# A nanobody against SCY1-like protein 2 from Geodia barretti

Target, possibly a single domain of the protein: MLDALDKHIVHDHILPLLQQIPSRAPGVLMAILGIYHAVMKNKKIGMDKVLLATRILPFVVPLSVEPTLNVAQFKQFMVVIRDMLQSVETEQLTQLEQLSQMEEQTRSGVVFPPFPH

Starting nanobody: QVQLQESGGGLVQPGGSLRLSCAASGLTFSINDMGWFRQAPGKEREFVAMISWKSGSTDYADSVKGRFTISRDNGKNTVYLQMDSLKPEDTAVYYCAALRLYLTSAGQINLDLSWGQGTQVTVSS

Modelled complex:
């Protein structure tokens, strides 16, 4: 069970091993996708925005266009990819909103407005 | 179906050294990584060190870097943990672990993390 696994082992050992599996059979691709999704949704382990954006999404997005996927498999890839993107977006917006609040506090004596991001 | 047998634990003074061994038997051909975890009384099990079977690359917890060295005997299915400059906070039960990942003939990914029985390391101040 994922809950019994150390976050360090999952992120730094298991996830990279999944990317090294040599098979691209549709069943294997769906299994890899399912494991990534389960890790992302696991509250003890999870995936942060940097892991998703720089390591997971760049691997999963190209796989979604493999010609051997059927319609249902492609739709499932897109459901998971959208969920990953939403996770990245939510975490990034939260961080940027916090920084904007800190900038307003820091600029209490400054006349210039901040530039948009 | 991987069995792990640890040895080498014991009582040692601060600043001392111990070497732990873990022999793997059974279906060892599917082992991807082997390493060590530890659990002190009242604490959760924590990662210590791991070595890749294929590349030989190593990974360590920050708390043991520079003091512990993991190695593997390629002629035997055995991993070692050399523990130097031991501190009272290193006192724990040390568990060997083996990570196995392989594809079944049905196209499923089989992921397994096997554990040894543990060996006690005590660093008395």
């Amino acid at each position: 069970m994922l809950d019994a696994l150390d976050k360090h082992i999952v992120h730094d050992h298991i996830l990279p091993l999944l990317q090294q599996i040599p098979s691209r059979a549709p069943g294997v691709l769906m299994a890899i996708l399912g494991i990534y999704h389960a890790v992302m949704k696991n509250k003890k382990i999870g995936m942060d925005k940097v892991l998703l954006a720089t390591r997971i999404l760049p691997f999963v997005v190209p796989l979604s266009v493999e010609p051997t996927l059927n319609v249902a498999q492609f739709k499932q890839f897109m459901v998971v990819i959208r969920d990953m993107l939403q996770s990245v977006e939510t975490e990034q917006l939260t961080q940027l909103e916090q920084l904007s609040q800190m900038e307003e506090q820091t600029r209490s004596g400054v006349v210039f407005p901040p530039f948009p991001h | 179906q991987v069995q792990l047998q640890e040895s080498g634990g014991g009582l040692v003074q601060p600043g001392g050294s111990l070497r732990l061994s873990c022999a793997a038997s059974g279906l060892t051909f599917s082992i991807n990584d082997m390493g060590w975890f530890r659990q002190a009384p009242g604490k959760e099990r924590e990662f210590v060190a791991m070595i890749s079977w294929k590349s030989g690359s190593t990974d360590y917890a920050d708390s043991v870097k520079g003091r512990f060295t993991i190695s593997r005997d390629n002629g035997k299915n055995t991993v070692y943990l050399q523990m130097d400059s031991l501190k009272p906070e290193d006192t724990a039960v040390y568990y060997c672990a083996a990570l196995r990942l392989y594809l079944t003939s049905a196209g499923q990914i089989n992921l397994d993390l096997s554990w040894g029985q543990g060996t006690q390391v005590t660093v008395s101040s």

The site was a largely helical surface. The nanobody's CDR3 covered a hydrophobic patch running from target Leu5 through Ile14 and Leu17 to Val28 and Ile35, while CDR1, CDR2 and two framework phenylalanines met the edge around target His8, Ile9 and His13.

Nothing here was measured: the complexes were predicted, and each mutation's effect was assessed from the computed interface. Numbering is sequential along each chain, not by an antibody scheme. All mutations were in the nanobody, and "the parent" means the best design up to that point.

## The hydrophobic patch and histidine edge

The first mutant combined p.Leu101Trp, p.Leu103Gln, p.Ile109Arg and p.Leu113Trp. Leu101 had touched target Leu17, Leu18 and Ile21, Leu103 target Val28, and Leu113 target Leu5, while Ile109 spanned target Leu18, Ile21, Ala31, Ile32 and Ile35. By the model, it was far less likely to bind. No reliable complex emerged, perhaps because charge and bulk had entered a closely fitted, oily surface.

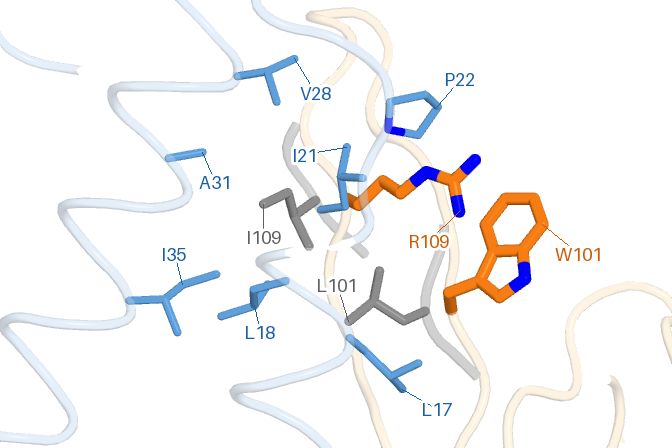
Mutations p.Ile109Arg and p.Leu101Trp overlaid on the parent's pose near target Leu17, Ile21 and Ile35, with old side chains gray, new ones orange and target residues blue. In every panel, a dashed line is a polar contact in that particular model; some don't hold up in repeat predictions, and the text doesn't count them.

Next came p.Asn32Ile, p.Met50Trp, p.Asp59Ile and p.Leu111Trp. Asn32 had contacted target Leu17, Met50 target Ile9 and His13, and Leu111 target Ile14; Asp59 hydrogen-bonded to target His8 and His13. Predicted binding was much weaker, with no dependable placement. Isoleucine cannot replace those hydrogen bonds, and the tryptophans may have crowded the interface.

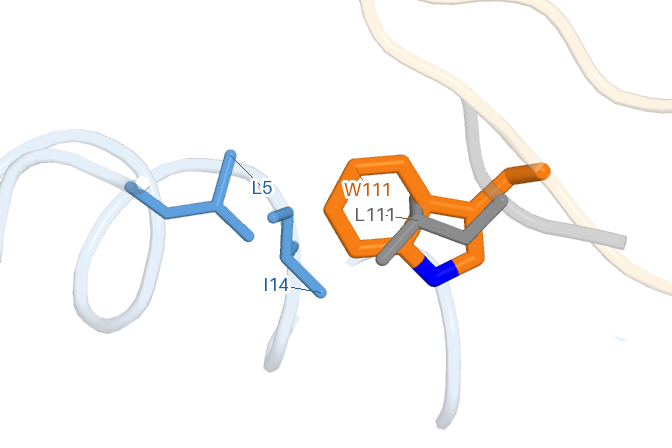
Mutation p.Leu111Trp on the parent's pose, beside target Leu5 and Ile14.

The third mutant carried p.Asp33Lys, p.Leu99Ile, p.Gln108Gly and p.Leu113Ile. Asp33 had hydrogen-bonded to target His13, Leu99 touched target Ile14 and Leu17, Leu113 touched target Leu5, and Gln108 had no consistent partner. It was predicted to bind more tightly and became the parent.

Lys33 kept the hydrogen bond and also lay against target His13 and Leu17. Ile99 retained only target Ile14, and Ile113 kept target Leu5. Gly108 grazed target Gly27 and Val28, while Gly107 gained a backbone hydrogen bond to that valine. Glycine's flexibility may have let the loop settle closer, though no mutation was isolated.

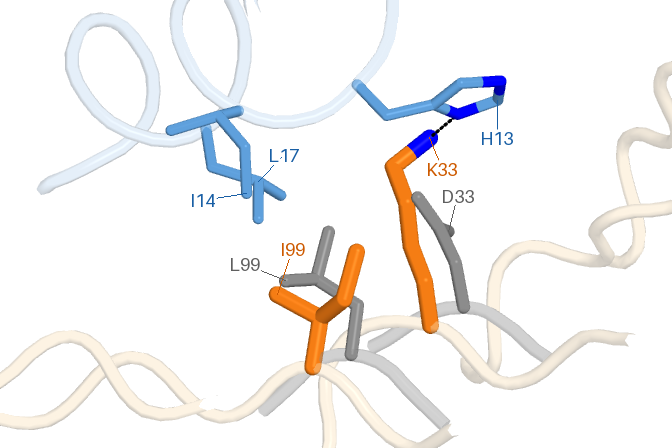
Mutations p.Leu99Ile and p.Asp33Lys with target His13, Ile14 and Leu17.

Then p.Asn32Trp and p.Leu103Met altered residues resting on target Leu17 and Val28, respectively. The model rated binding far less likely and could not place the nanobody confidently. Tryptophan may have been too large, but the methionine could also have contributed.

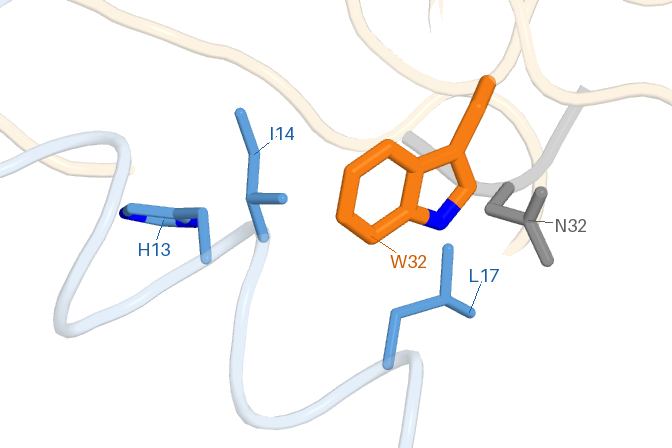
Mutation p.Asn32Trp near target His13, Ile14 and Leu17.

## CDR2 and the CDR3 contacts

In the mutant with p.Met50Leu and p.Ile109Met, the old Met50 had touched target His13, and Ile109 target Ile21, Val28, Ala31 and Ile32. Tighter binding was predicted, and both mutations were carried forward. The new residues kept the same partners, but Phe37 now reached target Leu5, Leu111 target Ile35, and Ile113 target Met1. Lys33 lost its hydrogen bond. A subtle repacking probably helped, with either mutation possibly responsible.

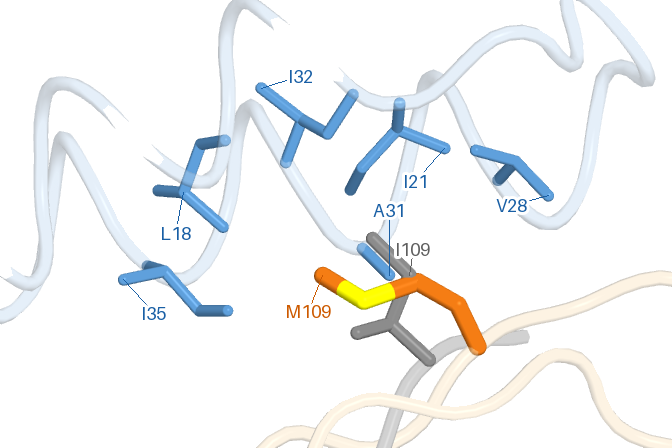
Mutation p.Ile109Met among target Ile21, Val28, Ala31 and Ile32.

Mutations p.Gly107Ala and p.Leu111Gln changed the glycine bonded to target Val28 and the leucine nestled against target Met1, Ile14 and Ile35. This mutant was much less likely to bind, by the model, and its position was uncertain. Glutamine plausibly suited that nonpolar spot poorly, and even a methyl group might have disturbed the loop at 107.

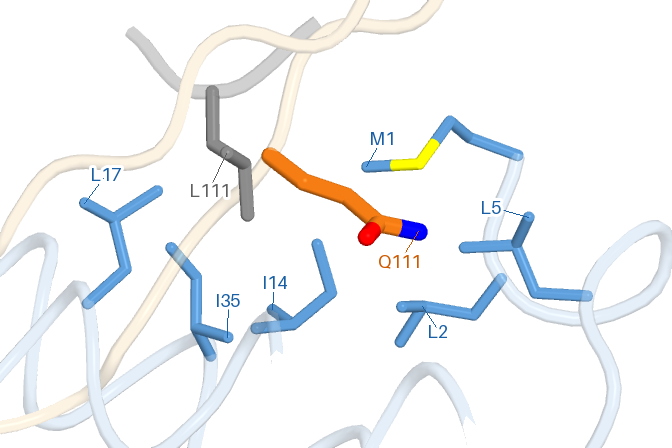
Mutation p.Leu111Gln on the parent's pose, near target Met1, Ile14 and Ile35.

Another mutant brought together p.Asp59Thr, p.Ile99Met, p.Met109Ile and p.Ile113Ala. Asp59 had bonded to both target histidines, Ile99 touched target Ile14, Met109 covered the patch around target Val28, and Ile113 met target Met1 and Leu5. Predicted binding fell sharply, leaving no trustworthy complex. Losing the carboxylate and shrinking residue 113 may have loosened two separate anchors.

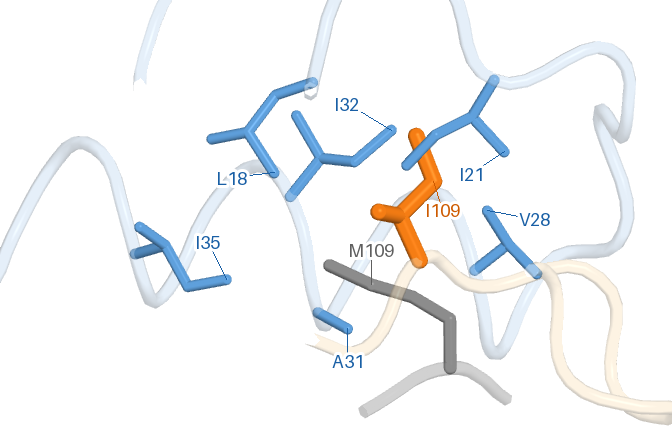
Mutation p.Met109Ile on the parent's pose, with target Ile21, Val28 and Ile32.

The set p.Lys33Leu, p.Leu50Asn, p.Gly107Tyr and p.Met109Thr replaced two residues lying against target His13 and two engaging target Val28. Binding became far less likely, by the model, which settled on no clear arrangement. Tyrosine may not have fitted where the backbones met, and threonine offered less hydrophobic surface than methionine.

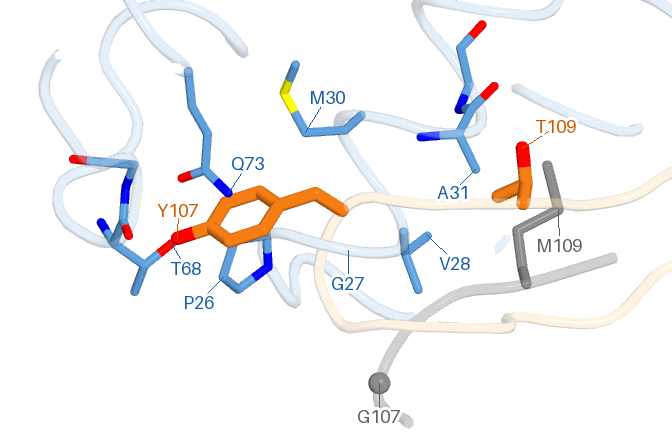
Mutations p.Met109Thr and p.Gly107Tyr on the parent's pose, near target Gly27, Val28 and Ala31.

With p.Leu50Ile and p.Ile113Tyr, the changes fell on Leu50, against target His13, and Ile113, against target Met1 and Leu5. The mutant was predicted to bind more weakly. Both replacements kept those partners, so the contacts did not explain the decline.

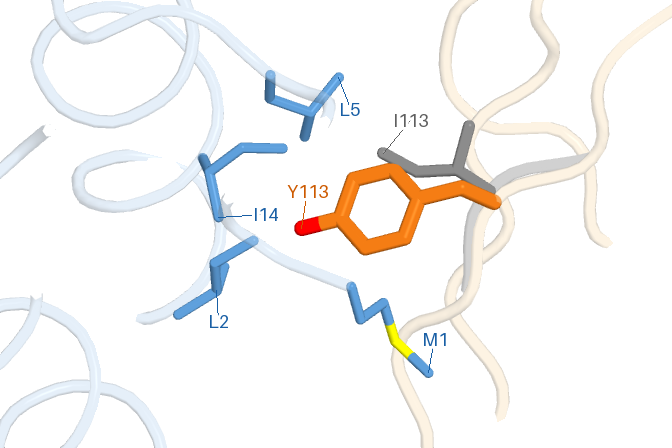
Mutation p.Ile113Tyr beside target Met1 and Leu5.

Next were p.Lys33Arg, p.Leu50Pro, p.Asp59Asn and p.Gly108Ser. The first three positions had surrounded target His13, with Asp59 also bonding to target His8, while Gly108 skimmed target Gly27 and Val28. Much weaker binding was predicted, without a convincing complex. Proline, which lacks a backbone NH, could have distorted the strand at 50, though it was only one suspect.

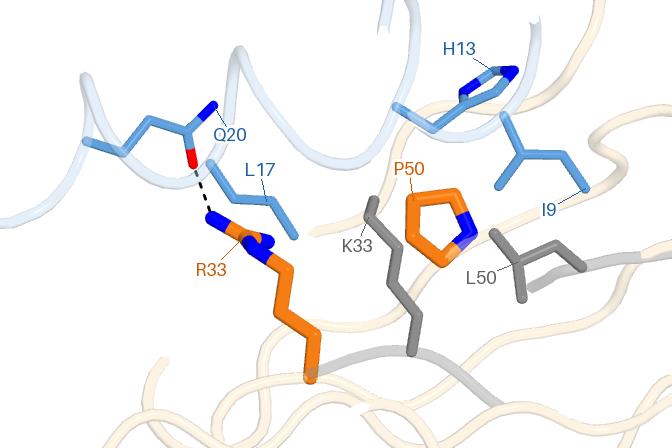
Mutations p.Lys33Arg and p.Leu50Pro near target Ile9, His13 and Leu17.

The pair p.Leu50Val and p.Leu111Ser shortened one leucine touching target His13 and another touching target Met1, Ile14 and Ile35. The model found binding far less likely and gave no firm orientation. Smaller side chains probably left gaps, and serine was also polar.

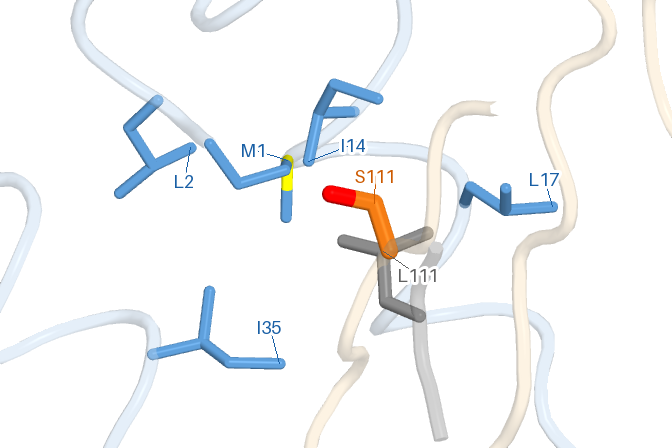
Mutation p.Leu111Ser on the parent's pose, with target Met1, Ile14 and Ile35.

A further mutant held p.Asp59Tyr, p.Gly108Lys, p.Met109Ile and p.Leu111Tyr. Asp59 had bridged the target histidines, Gly108 and Met109 adjoined target Val28, and Leu111 reached target Met1, Ile14 and Ile35. It was predicted to bind far more weakly. With no credible complex to inspect, crowding from the tyrosines and lysine remained a guess.

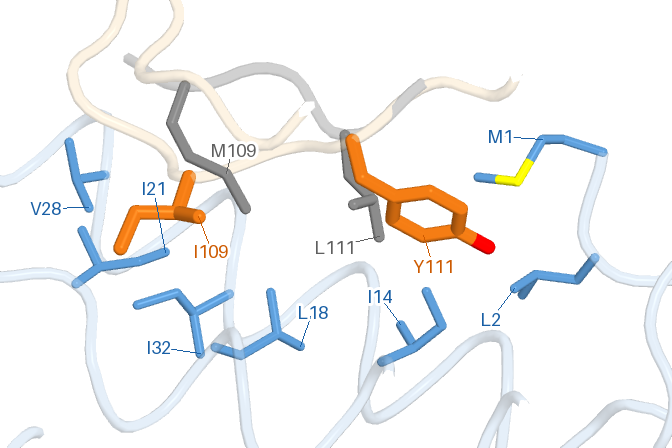
Mutations p.Met109Ile and p.Leu111Tyr on the parent's pose, near target Ile14, Ile21 and Val28.

## The rim and the helix carrying His13

Mutations p.Tyr102Trp and p.Asp112Arg changed two CDR3 residues without lasting target contacts. This mutant was predicted to bind more tightly and took over as parent. Trp102 still had no steady partner, and Arg112 only brushed target Met1. Lys33 regained its hydrogen bond to target His13, while Met109 lost target Ile32. The contacts explained little, though an indirect effect on loop shape was possible.

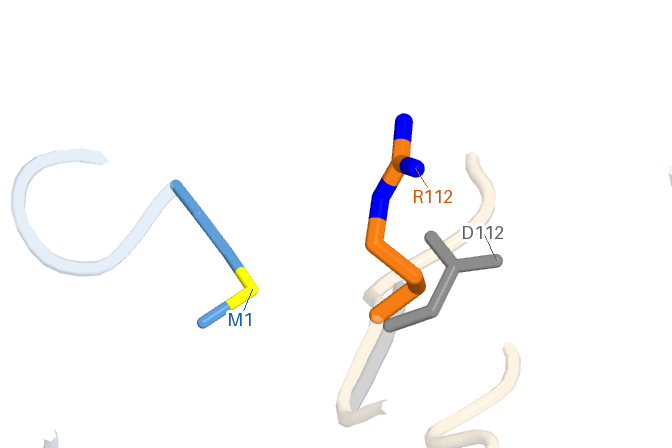
Mutation p.Asp112Arg beside target Met1.

Then came p.Asp59Arg and p.Arg112Asn, replacing the aspartate bonded to target His8 and His13 and the arginine skimming target Met1. Predicted binding weakened greatly. Arg59 formed a salt bridge with target Asp12 and still touched target His13, but both hydrogen bonds vanished, as did that of Lys33. Phe37 lost target Ile9, Phe47 lost target His8, and Asn112 remained marginal. The new ion pair apparently could not compensate for the disrupted edge.

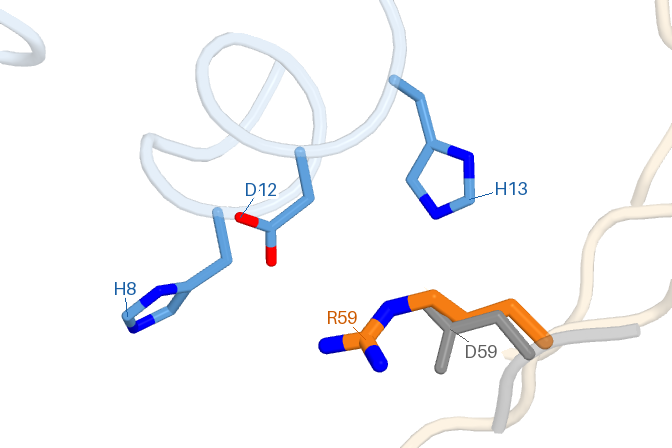
Mutation p.Asp59Arg with target His8, Asp12 and His13.

Mutations p.Ile99Lys and p.Gly107Asp introduced charges where Ile99 had touched target Ile14 and Gly107 had bonded to target Val28. By the model, binding was much less likely, and no placement was reliable. Shielding either charge from water against nonpolar residues would probably have been costly.

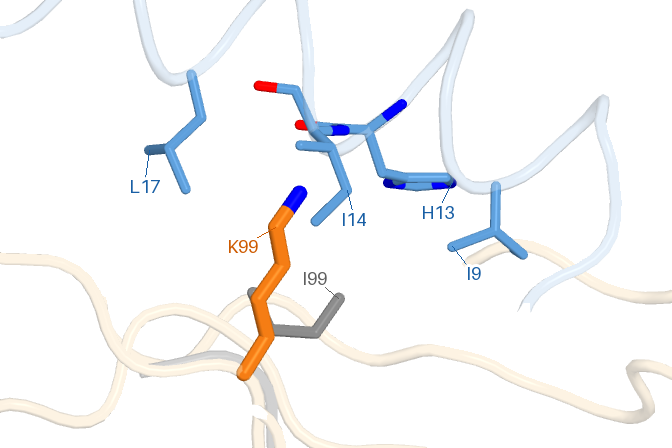
Mutation p.Ile99Lys on the parent's pose, near target His13, Ile14 and Leu17.

In the mutant with p.Lys33Thr and p.Met109Ile, the old lysine had bonded to and lain against target His13, and the methionine had covered target Ile21, Val28 and Ala31. Far weaker binding was predicted. Thr33 lost the histidine and only grazed target Leu17. Ile109 kept the methionine's partners and added target Ile32, while Leu111 lost target Ile35. Since isoleucine had served at 109 in earlier parents, threonine was the likelier cause, although this was not isolated.

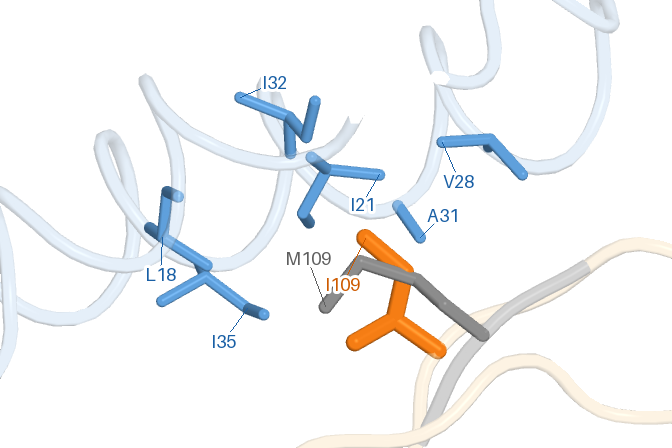
Mutation p.Met109Ile among target Ile21, Val28, Ile32 and Ile35.

## What the target wants

The best design carried p.Asp33Lys, p.Met50Leu, p.Leu99Ile, p.Tyr102Trp, p.Gln108Gly, p.Ile109Met, p.Asp112Arg and p.Leu113Ile. It had a confidently modelled interface and was predicted to bind much more tightly than the starting nanobody.

Its sequence: QVQLQESGGGLVQPGGSLRLSCAASGLTFSINKMGWFRQAPGKEREFVALISWKSGSTDYADSVKGRFTISRDNGKNTVYLQMDSLKPEDTAVYYCAAIRLWLTSAGGMNLRISWGQGTQVTVSS

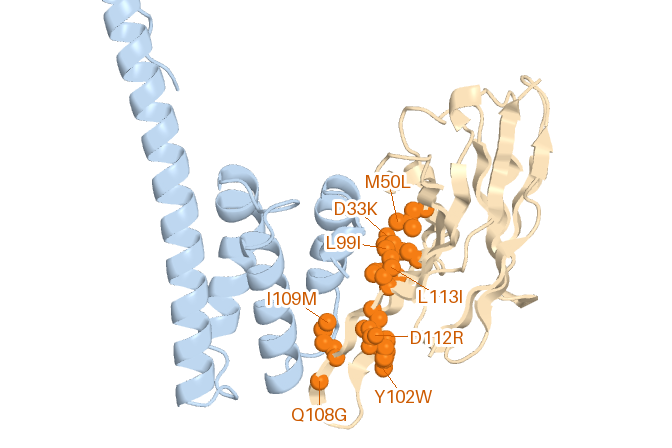
The final complex, with the target pale blue, the nanobody pale orange and side chains differing from the start as orange spheres.

The predictions favored medium-sized, nonaromatic hydrophobic residues in CDR3: Ile99 on target Ile14, Leu101 on target Leu17 and Ile21, Met109 around target Val28, Leu111 between target Met1, Ile14 and Ile35, and Ile113 on target Leu5. They also favored glycines at 107 and 108, where the loop met the backbone of target Val28.

At the histidine edge, the preferred arrangement was Asp59 bonding to target His8 and His13, with Lys33 and Leu50 also against the latter. Framework Phe37, Phe47 and Trp115 added nonpolar contacts, and nanobody Glu44 paired with target Lys44.

The predictions argued against polar or charged residues in the hydrophobic patch, aromatic bulk at its close contacts, and replacing Asp59, even to gain a salt bridge. Because every mutant combined several mutations, these preferences remained inferences about individual positions.